The target was peptide deformylase, a bacterial enzyme.

Target sequence: MIKTIKAKTIGFKKILDEFPEVRYAGDPVLRQVAKTVSLQEGIKLSEKLGDVLMRFRKAAGYGRGFAAPQIGENKAVFVTFVDDQLQTFINPKIIERSRETNYYRELCLSSGIMAADTERSEWIVMEWMDVSGKKRREKVEGFLARLYQHEEAHLRGKLNLDEAVDGGIEFAIFDPLKEQLRKSRN

Starting minibinder sequence: MSKEEAKELRESVREDLEELREEVEDAEDEPRIHQRFFINTLLEVFDGNPDASRSFLKPIAILKELLKS

Predicted starting complex, target first:
């Protein structure tokens, strides 16, 4: 346990050195409510976010989403990389969510090597603008819904650590590839 | 847990985090610098979420063990 945490701390230091543009817990930009942007500003930000996310994935081997506050931009944009597709969300808004929830121990680059067990809606309906300027409205569920809720929380000035269930913060010594959604009972 | 027990837990968690912070505040060695980052992160999150005090017990215990080595 302690030996594993020491090893992960060394790995995190390497990430800090390789990604000086990334902001971590303690940075005030992560605590602000993100401002809406124009389409052109959103497109430009999404290119920057996409570049950072792809570099991070190459270095760390994981990471499916990245929000503009995490690179110091108090702007309402996040990107995702799922099923080999980079997708951009400009001015996203959750307009509906299920009563049903699940639990998952979430990792976040801005939270370092600490994980948060969080309760999130099983499905949501999200509206956003895509890079073509088209307004999108889609229902998503499961892991994808959790990903969108995680990234949207950054736009509200929240880390996964802030949204942890009681007792849900720990050093992440588990294998994230084996972590599964746990449905809420009732 | 009673309201009194919850208040005592919150105070105990804050005291532990502040004590840990004091232990690493002036550290110049790399292990302690990284532990300072984690402690400061936990203090920031705790200040925003004092009613979730149980969340901090596991990481505090780990940090205490790390500082012994």
């Amino acid at each position: 346990m302690i030996k594993t945490i020491k090893a992960k701390t060394i790995g995190f230091k390497k990430i800090l050195d390789e990604f000086p543009e990334v902001r971590y817990a303690g940075d005030p930009v992560l605590r602000q409510v993100a401002k809406t942007v124009s389409l052109q500003e959103g497109i430009k930000l999404s290119e920057k976010l996409g570049d950072v996310l792809m570099r991070f994935r190459k270095a760390a081997g994981y990471g499916r989403g990245f929000a503009a506050p995490q690179i110091g931009e108090n702007k309402a944009v996040f990107v995702t990389f799922v099923d080999d597709q980079l997708q951009t969300f400009i001015n996203p808004k959750i307009i509906e969510r299920s009563r049903e929830t699940n639990y998952y121990r979430e990792l976040c680059l801005s939270s370092g090597i600490m994980a948060a067990d969080t309760e999130r809606s099983e499905w949501i309906v999200m509206e956003w603008m895509d890079v073509s300027g088209k307004k999108r409205r889609e229902k998503v569920e499961g892991f994808l819904a959790r990903l969108y809720q995680h990234e949207e929380a950054h736009l509200r000035g929240k880390l996964n650590l802030d949204e942890a269930v009681d007792g849900g913060i720990e050093f992440a010594i588990f294998d994230p590839l084996k972590e599964q959604l746990r449905k809420s009972r009732n | 847990m009673s309201k009194e027990e919850a208040k005592e837990l919150r105070e105990s968690v804050r005291e532990d985090l502040e004590e840990l912070r004091e232990e690493v505040e002036d550290a110049e060695d790399e292990p302690r610098i990284h532990q300072r980052f984690f402690i400061n992160t936990l203090l920031e999150v705790f200040d925003g979420n004092p009613d979730a005090s149980r969340s901090f017990l596991k990481p505090i215990a780990i940090l205490k063990e790390l500082l012994k080595s």

All structures and changes in binding described here were predicted by computation, and none was confirmed by measurement.

## Mutant 1: V45M

The first swap examined was V45M. Predicted binding was greatly diminished by it. In helix 2 of the binder, V45 had rested against the target's L161. Methionine is also hydrophobic but is longer, and may have been too large for the site. The mutant could not be placed reliably on the target, so this explanation remained tentative. The starting design stayed as the template, the best design so far and the basis for the next mutant.

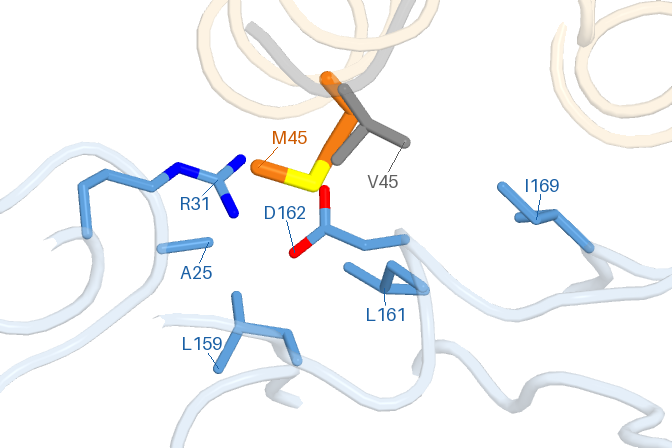
V45M near target residues A25, R31 and L161, with the old side chain gray, the new one orange and the target's residues blue. Throughout, dashed lines are the polar contacts of just the one model drawn; the discussion ignores those that don't recur across predictions.

## Mutant 2: G48R

The G48R mutant was predicted to be a far stronger binder than the template. G48, in helix 2, had made no lasting contact, whereas arginine lay against the target's R31. Pairing positive charges is usually costly, but the flat ends of arginines can stack, and the target's acidic D162 nearby may have eased the repulsion. Replacing glycine may also have steadied the helix. G48R was carried forward.

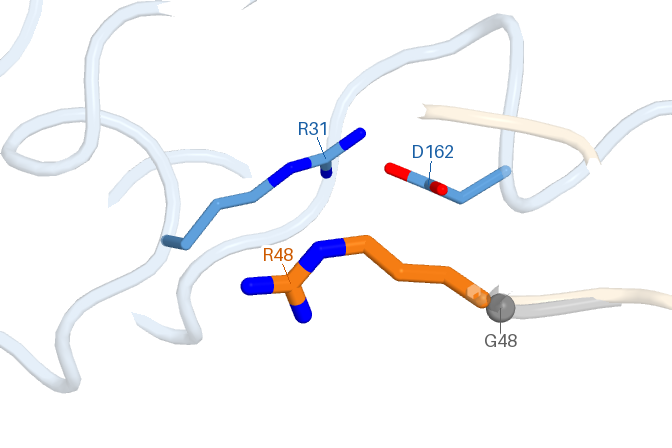
G48R with target residues R31 and D162.

## Mutant 3: P59V and L66W

Computationally, the binder carrying P59V and L66W, both in helix 3, bound comparably to the template. V59 kept proline's contacts with the target's I169 and F171 and added E170. W66 kept leucine's contacts with the target's I2 and K6 and extended to I5, T9 and F171. Meanwhile, hydrogen bonds from the binder's R54 and S55 were rearranged. Covering more surface brought no evident net benefit, and neither swap was kept.

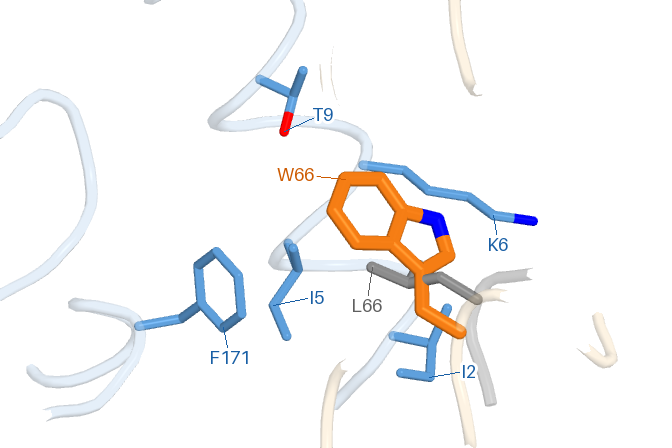
L66W with target residues I2, I5, K6, T9 and F171.

## Mutant 4: A52N

A52N amounted to a predicted upgrade to binding. In the loop between binder helices 2 and 3, A52 had only grazed the target's D166. Asparagine formed a hydrogen bond to the backbone of the target's A164. A target loop can leave backbone groups free to pair with a short amide side chain, which plausibly accounted for the gain. A52N joined G48R in the template.

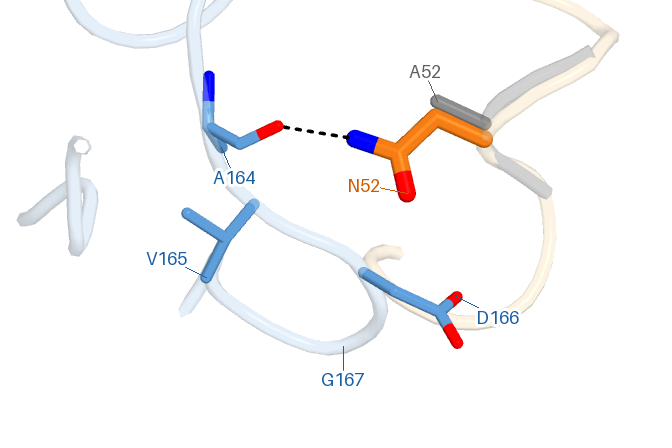
A52N beside the target loop from A164 to G167.

## Mutant 5: R48V and N52Q

According to the model, R48V with N52Q likely diminished binding. In this template, R48 lay against the target's R31 and formed a salt bridge with D162, while valine scarcely reached either. In the binder's loop, Q52 lost asparagine's hydrogen bond to the target's A164 backbone, perhaps because its extra methylene misplaced the amide. Either loss could have mattered, and their effects could not be separated. The template kept R48 and N52.

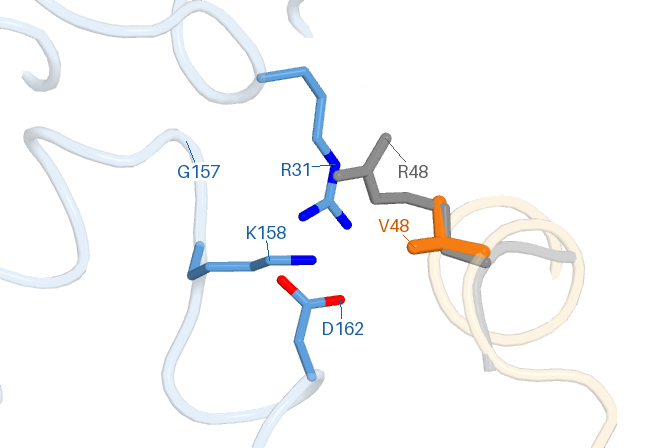
R48V with target residues R31, K158 and D162.

## Mutant 6: S55G

Next came S55G, in helix 3. Modelled binding was sharply reduced by it. S55 had hydrogen-bonded to the target backbone at V165, G167 and G168 and had nestled against G167 and I169. Glycine offered only a bond from its own backbone to the target's D166, and the binder's E44 also lost contact with target G26. Removing the side chain probably loosened the hold on the target loop and may have destabilized the helix. Serine was retained.

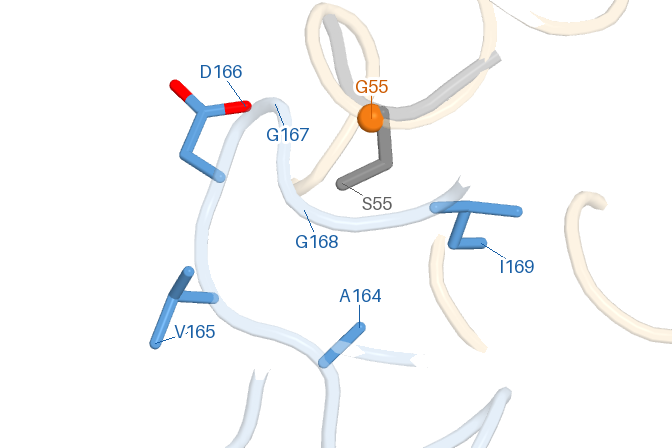
S55G beside target residues A164 to I169.

## Mutant 7: P59M

The P59M mutant was a weaker binder than the template in the prediction. P59 had sat against the target's I169 and F171, and methionine reached M114 and E170 as well. The binder's loop also gained contacts, but its F38 lost target F12, its E44 lost target G26, and its S55 lost the bond to target V165. Since the compact valine had been tolerated alongside L66W, the longer side chain may have nudged the binder out of position. The swap was dropped.

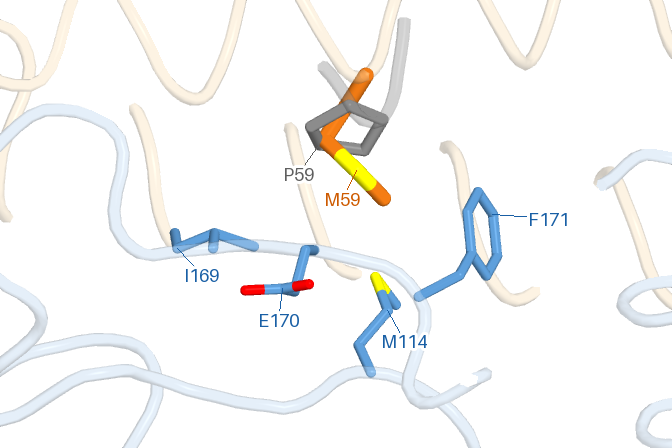
P59M with target residues M114, I169, E170 and F171.

## Mutant 8: F37L

In the calculations, the binder carrying F37L bound about as well as the template. F37, in helix 2, had touched the target's aromatic F12 and Y24, and leucine kept only F12. Neither an aromatic ring here nor the contact with Y24 appeared essential. With nothing gained, the template kept F37.

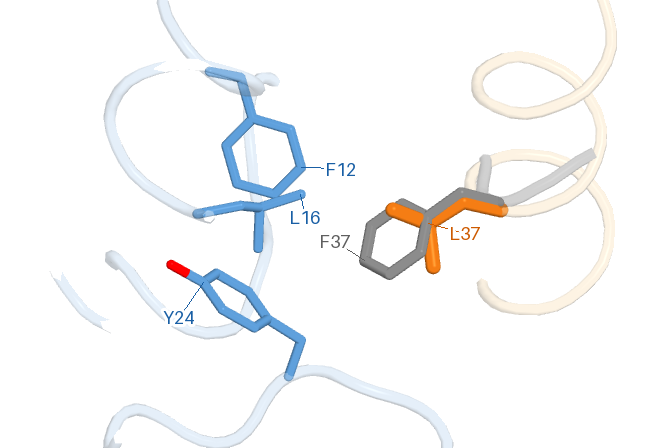
F37L with target residues F12, L16 and Y24.

## Mutant 9: S55Q

S55Q was a neutral swap for predicted binding. Glutamine gave up serine's hydrogen bonds but formed others, to the target's A164 backbone and to D166, and still touched I169. The binder's N52 lost its own bond to A164, while its K58 gained one to the target's G167 backbone. Set beside the glycine mutant, this suggested that position 55 needed a side chain able to engage the loop, with more than one arrangement possible. The template was unchanged.

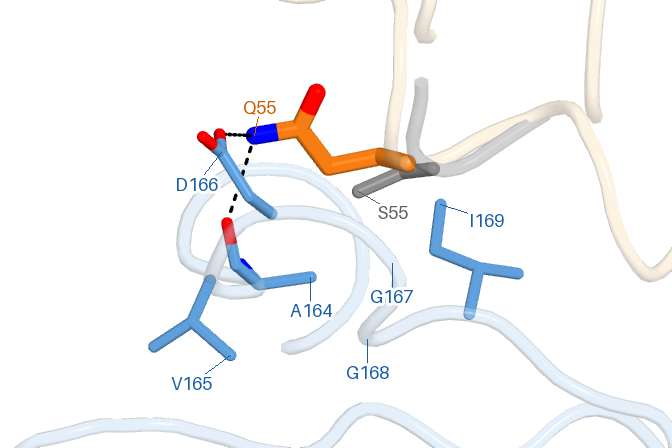
S55Q beside target residues A164 to I169.

## Mutant 10: L63F

The model indicated that L63F likely weakened binding. Both side chains at this helix 3 position touched the target's F171, so the differences lay elsewhere. The binder's F38 lost target M114 and F171, and its T41 also lost M114. New contacts, from binder F38 to target G112 and from binder P59 to target M114, apparently did not compensate. The bulkier ring may have disturbed the hydrophobic cluster shared by helices 2 and 3. Leucine stayed.

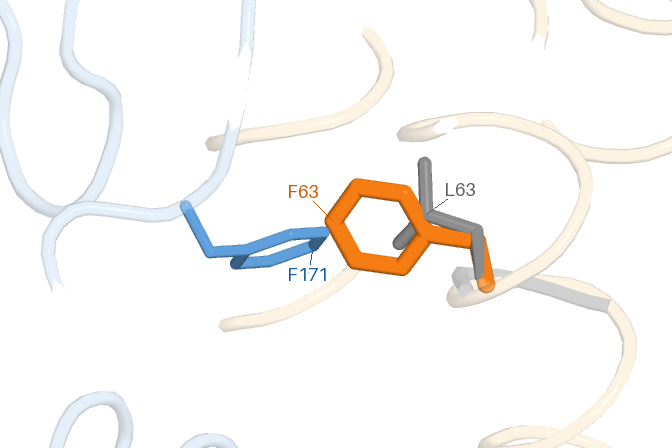
L63F with target residue F171.

## Mutant 11: L66V

L66V was examined near the end of helix 3. Computed binding was essentially unaffected by it. Leucine had reached the target's I2 and K6, and the shorter valine reached only I2. Together with the earlier mutant containing tryptophan, this suggested a position at the rim of the interface that accepted hydrophobic groups of quite different sizes. The swap was not adopted.

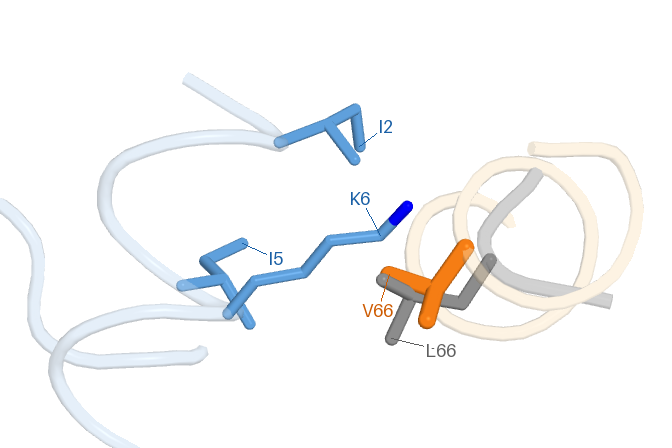
L66V with target residues I2, I5 and K6.

## Mutant 12: F37Y and R54K

The mutant combining F37Y and R54K was much like the template in predicted binding. Y37 did not maintain phenylalanine's contacts with the target's F12 and Y24. In helix 3, K54 stayed against the target's D166 but exchanged arginine's salt bridge for a hydrogen bond from its own backbone. The aromatic contacts and the salt bridge thus seemed dispensable, at least in this combination. Neither swap entered the template.

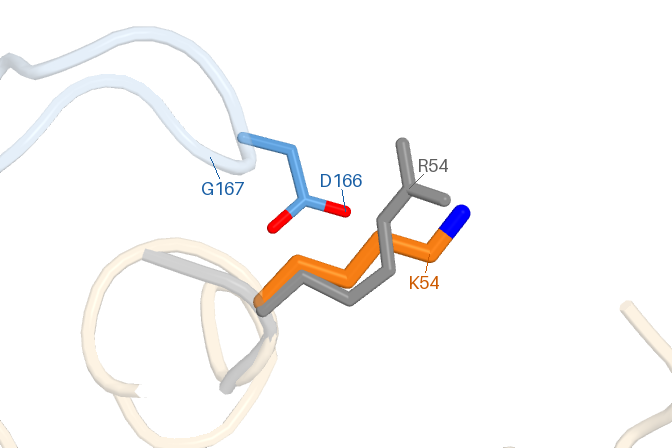
R54K with target residues D166 and G167.

## Mutant 13: P31E and H34M

Computationally, the binder carrying P31E and H34M bound more favorably than the template. Both positions lay in helix 2, facing the target's N-terminal helical region. P31 had lacked a consistent partner, whereas glutamate formed a salt bridge with the target's K6. M34 preserved histidine's contacts with the target's T9 and K13 and added the hydrophobic F12 and L16. Charge pairing, broader nonpolar contact and removal of a helical proline could each have contributed, but neither swap was tested alone. Both were carried forward.

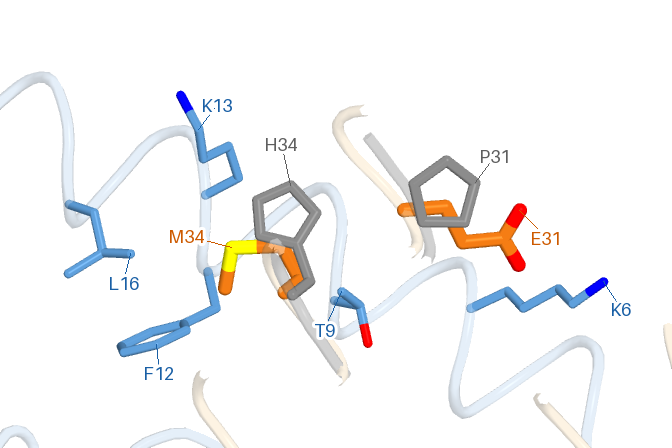
H34M and P31E with target residues K6, T9, F12, K13 and L16.

## Mutant 14: I62T

I62T counted as a neutral change in modelled binding. From helix 3, isoleucine had contacted the target's M1, I5 and F171. The smaller, more polar threonine retained only F171, but the binder's L66 picked up I5. This neighbor, one helical turn away, may have made up for part of the loss. The template kept I62.

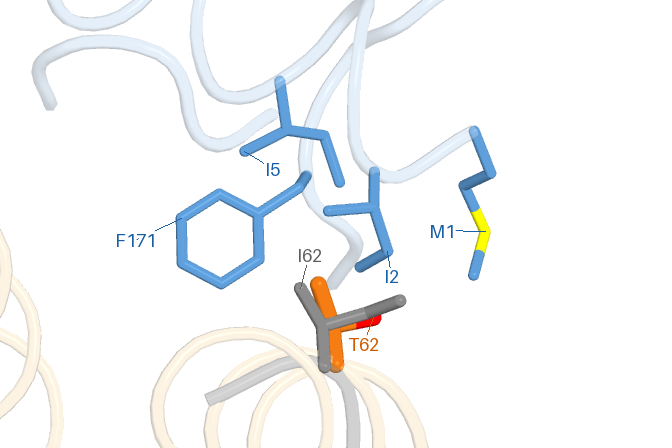
I62T with target residues M1, I2, I5 and F171.

## Mutant 15: E44D and R48K

Judging from the model, E44D with R48K likely had little effect on binding. Both helix 2 swaps conserved charge. D44 kept the salt bridge to the target's R31 and the contact with G26, adding a hydrogen bond to the G26 backbone. K48 lay against R31 as arginine had, which argued against a specific need for arginine stacking. A long, helix-friendly side chain may have been enough there. The template remained as it was.

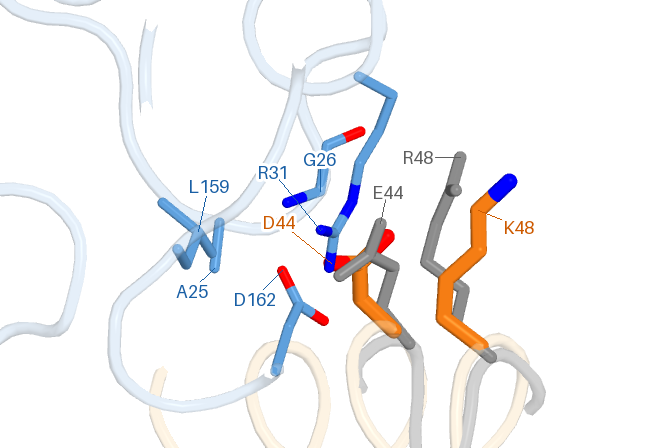
E44D and R48K with target residues G26, R31 and D162.

## Mutant 16: N49T

N49T was examined in the binder's loop. Predicted binding was left about the same. Asparagine had both touched the target's D162 and hydrogen-bonded to it, and threonine kept the contact without the bond. Such a bond may add little at a surface where water competes for both partners. N49 was retained.

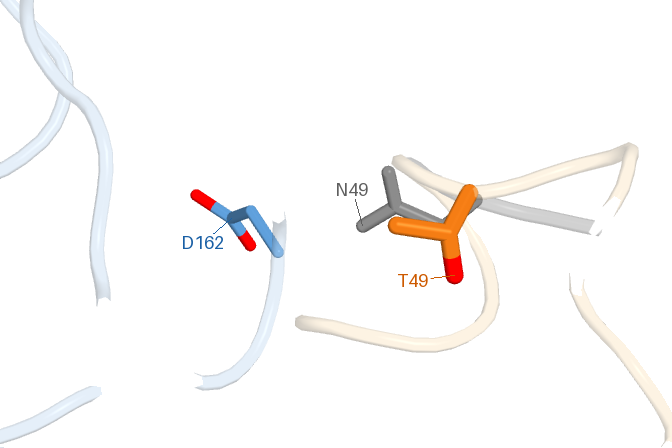
N49T with target residue D162.

## Mutant 17: M34L and T41M

The mutant with M34L and T41M, both in helix 2, was computed to bind on a par with the template. L34 held the target's T9 and K13 but no longer reached F12 or L16. M41 kept the target's A25 and traded M114 for S111 and L161, while the binder's F38 lost target T9. Gains and losses may have cancelled, or both swaps may have mattered little. Neither was kept.

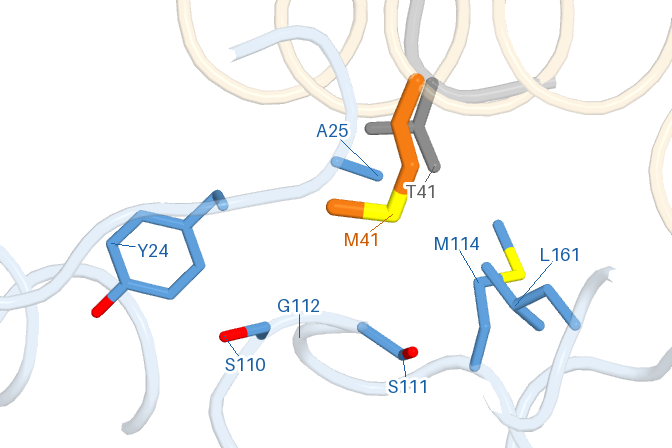
T41M with target residues A25, S111, M114 and L161.

## The resulting design and the target's preferences

The best design overall was mutant 13, which carried P31E, H34M, G48R and A52N and was predicted to bind far better than the starting minibinder.

Final sequence: MSKEEAKELRESVREDLEELREEVEDAEDEERIMQRFFINTLLEVFDRNPDNSRSFLKPIAILKELLKS

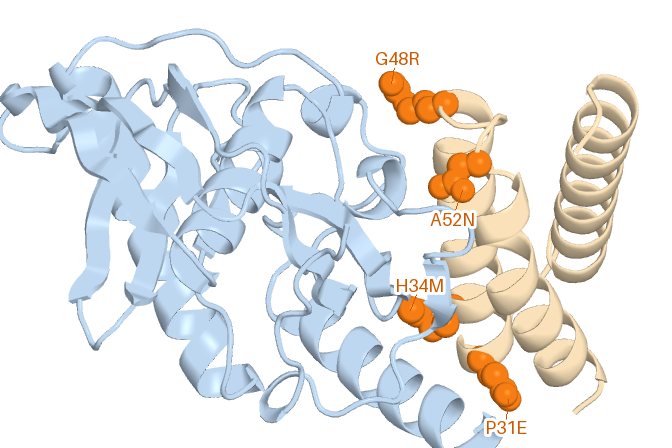
The whole final complex, with the target pale blue, the binder pale orange and the side chains changed by P31E, H34M, G48R and A52N as orange spheres.

The predictions favored a closely fitted hydrophobic center, with binder F38, T41, L42, V45, F56, P59 and L63 covering a target surface that included M114, L161, I169 and F171. They disfavored added bulk in the form of methionine at 45 or 59 or phenylalanine at 63. Binder positions 37, 49, 54, 62 and 66 were more forgiving, as was 41 in a paired swap, while 38, 42 and 56 were never varied.

Around that center, the predictions favored an acidic binder residue at 44 and a long basic one at 48, both facing the target's R31. Toward the target's K6 and K13, they favored glutamate at 31 together with a hydrophobic residue at 34. Along the target loop from A164 to G168, they favored side chains able to hydrogen-bond to the backbone: asparagine at 52, and serine or glutamine at 55. By the same predictions, glycine was best avoided at both 48 and 55.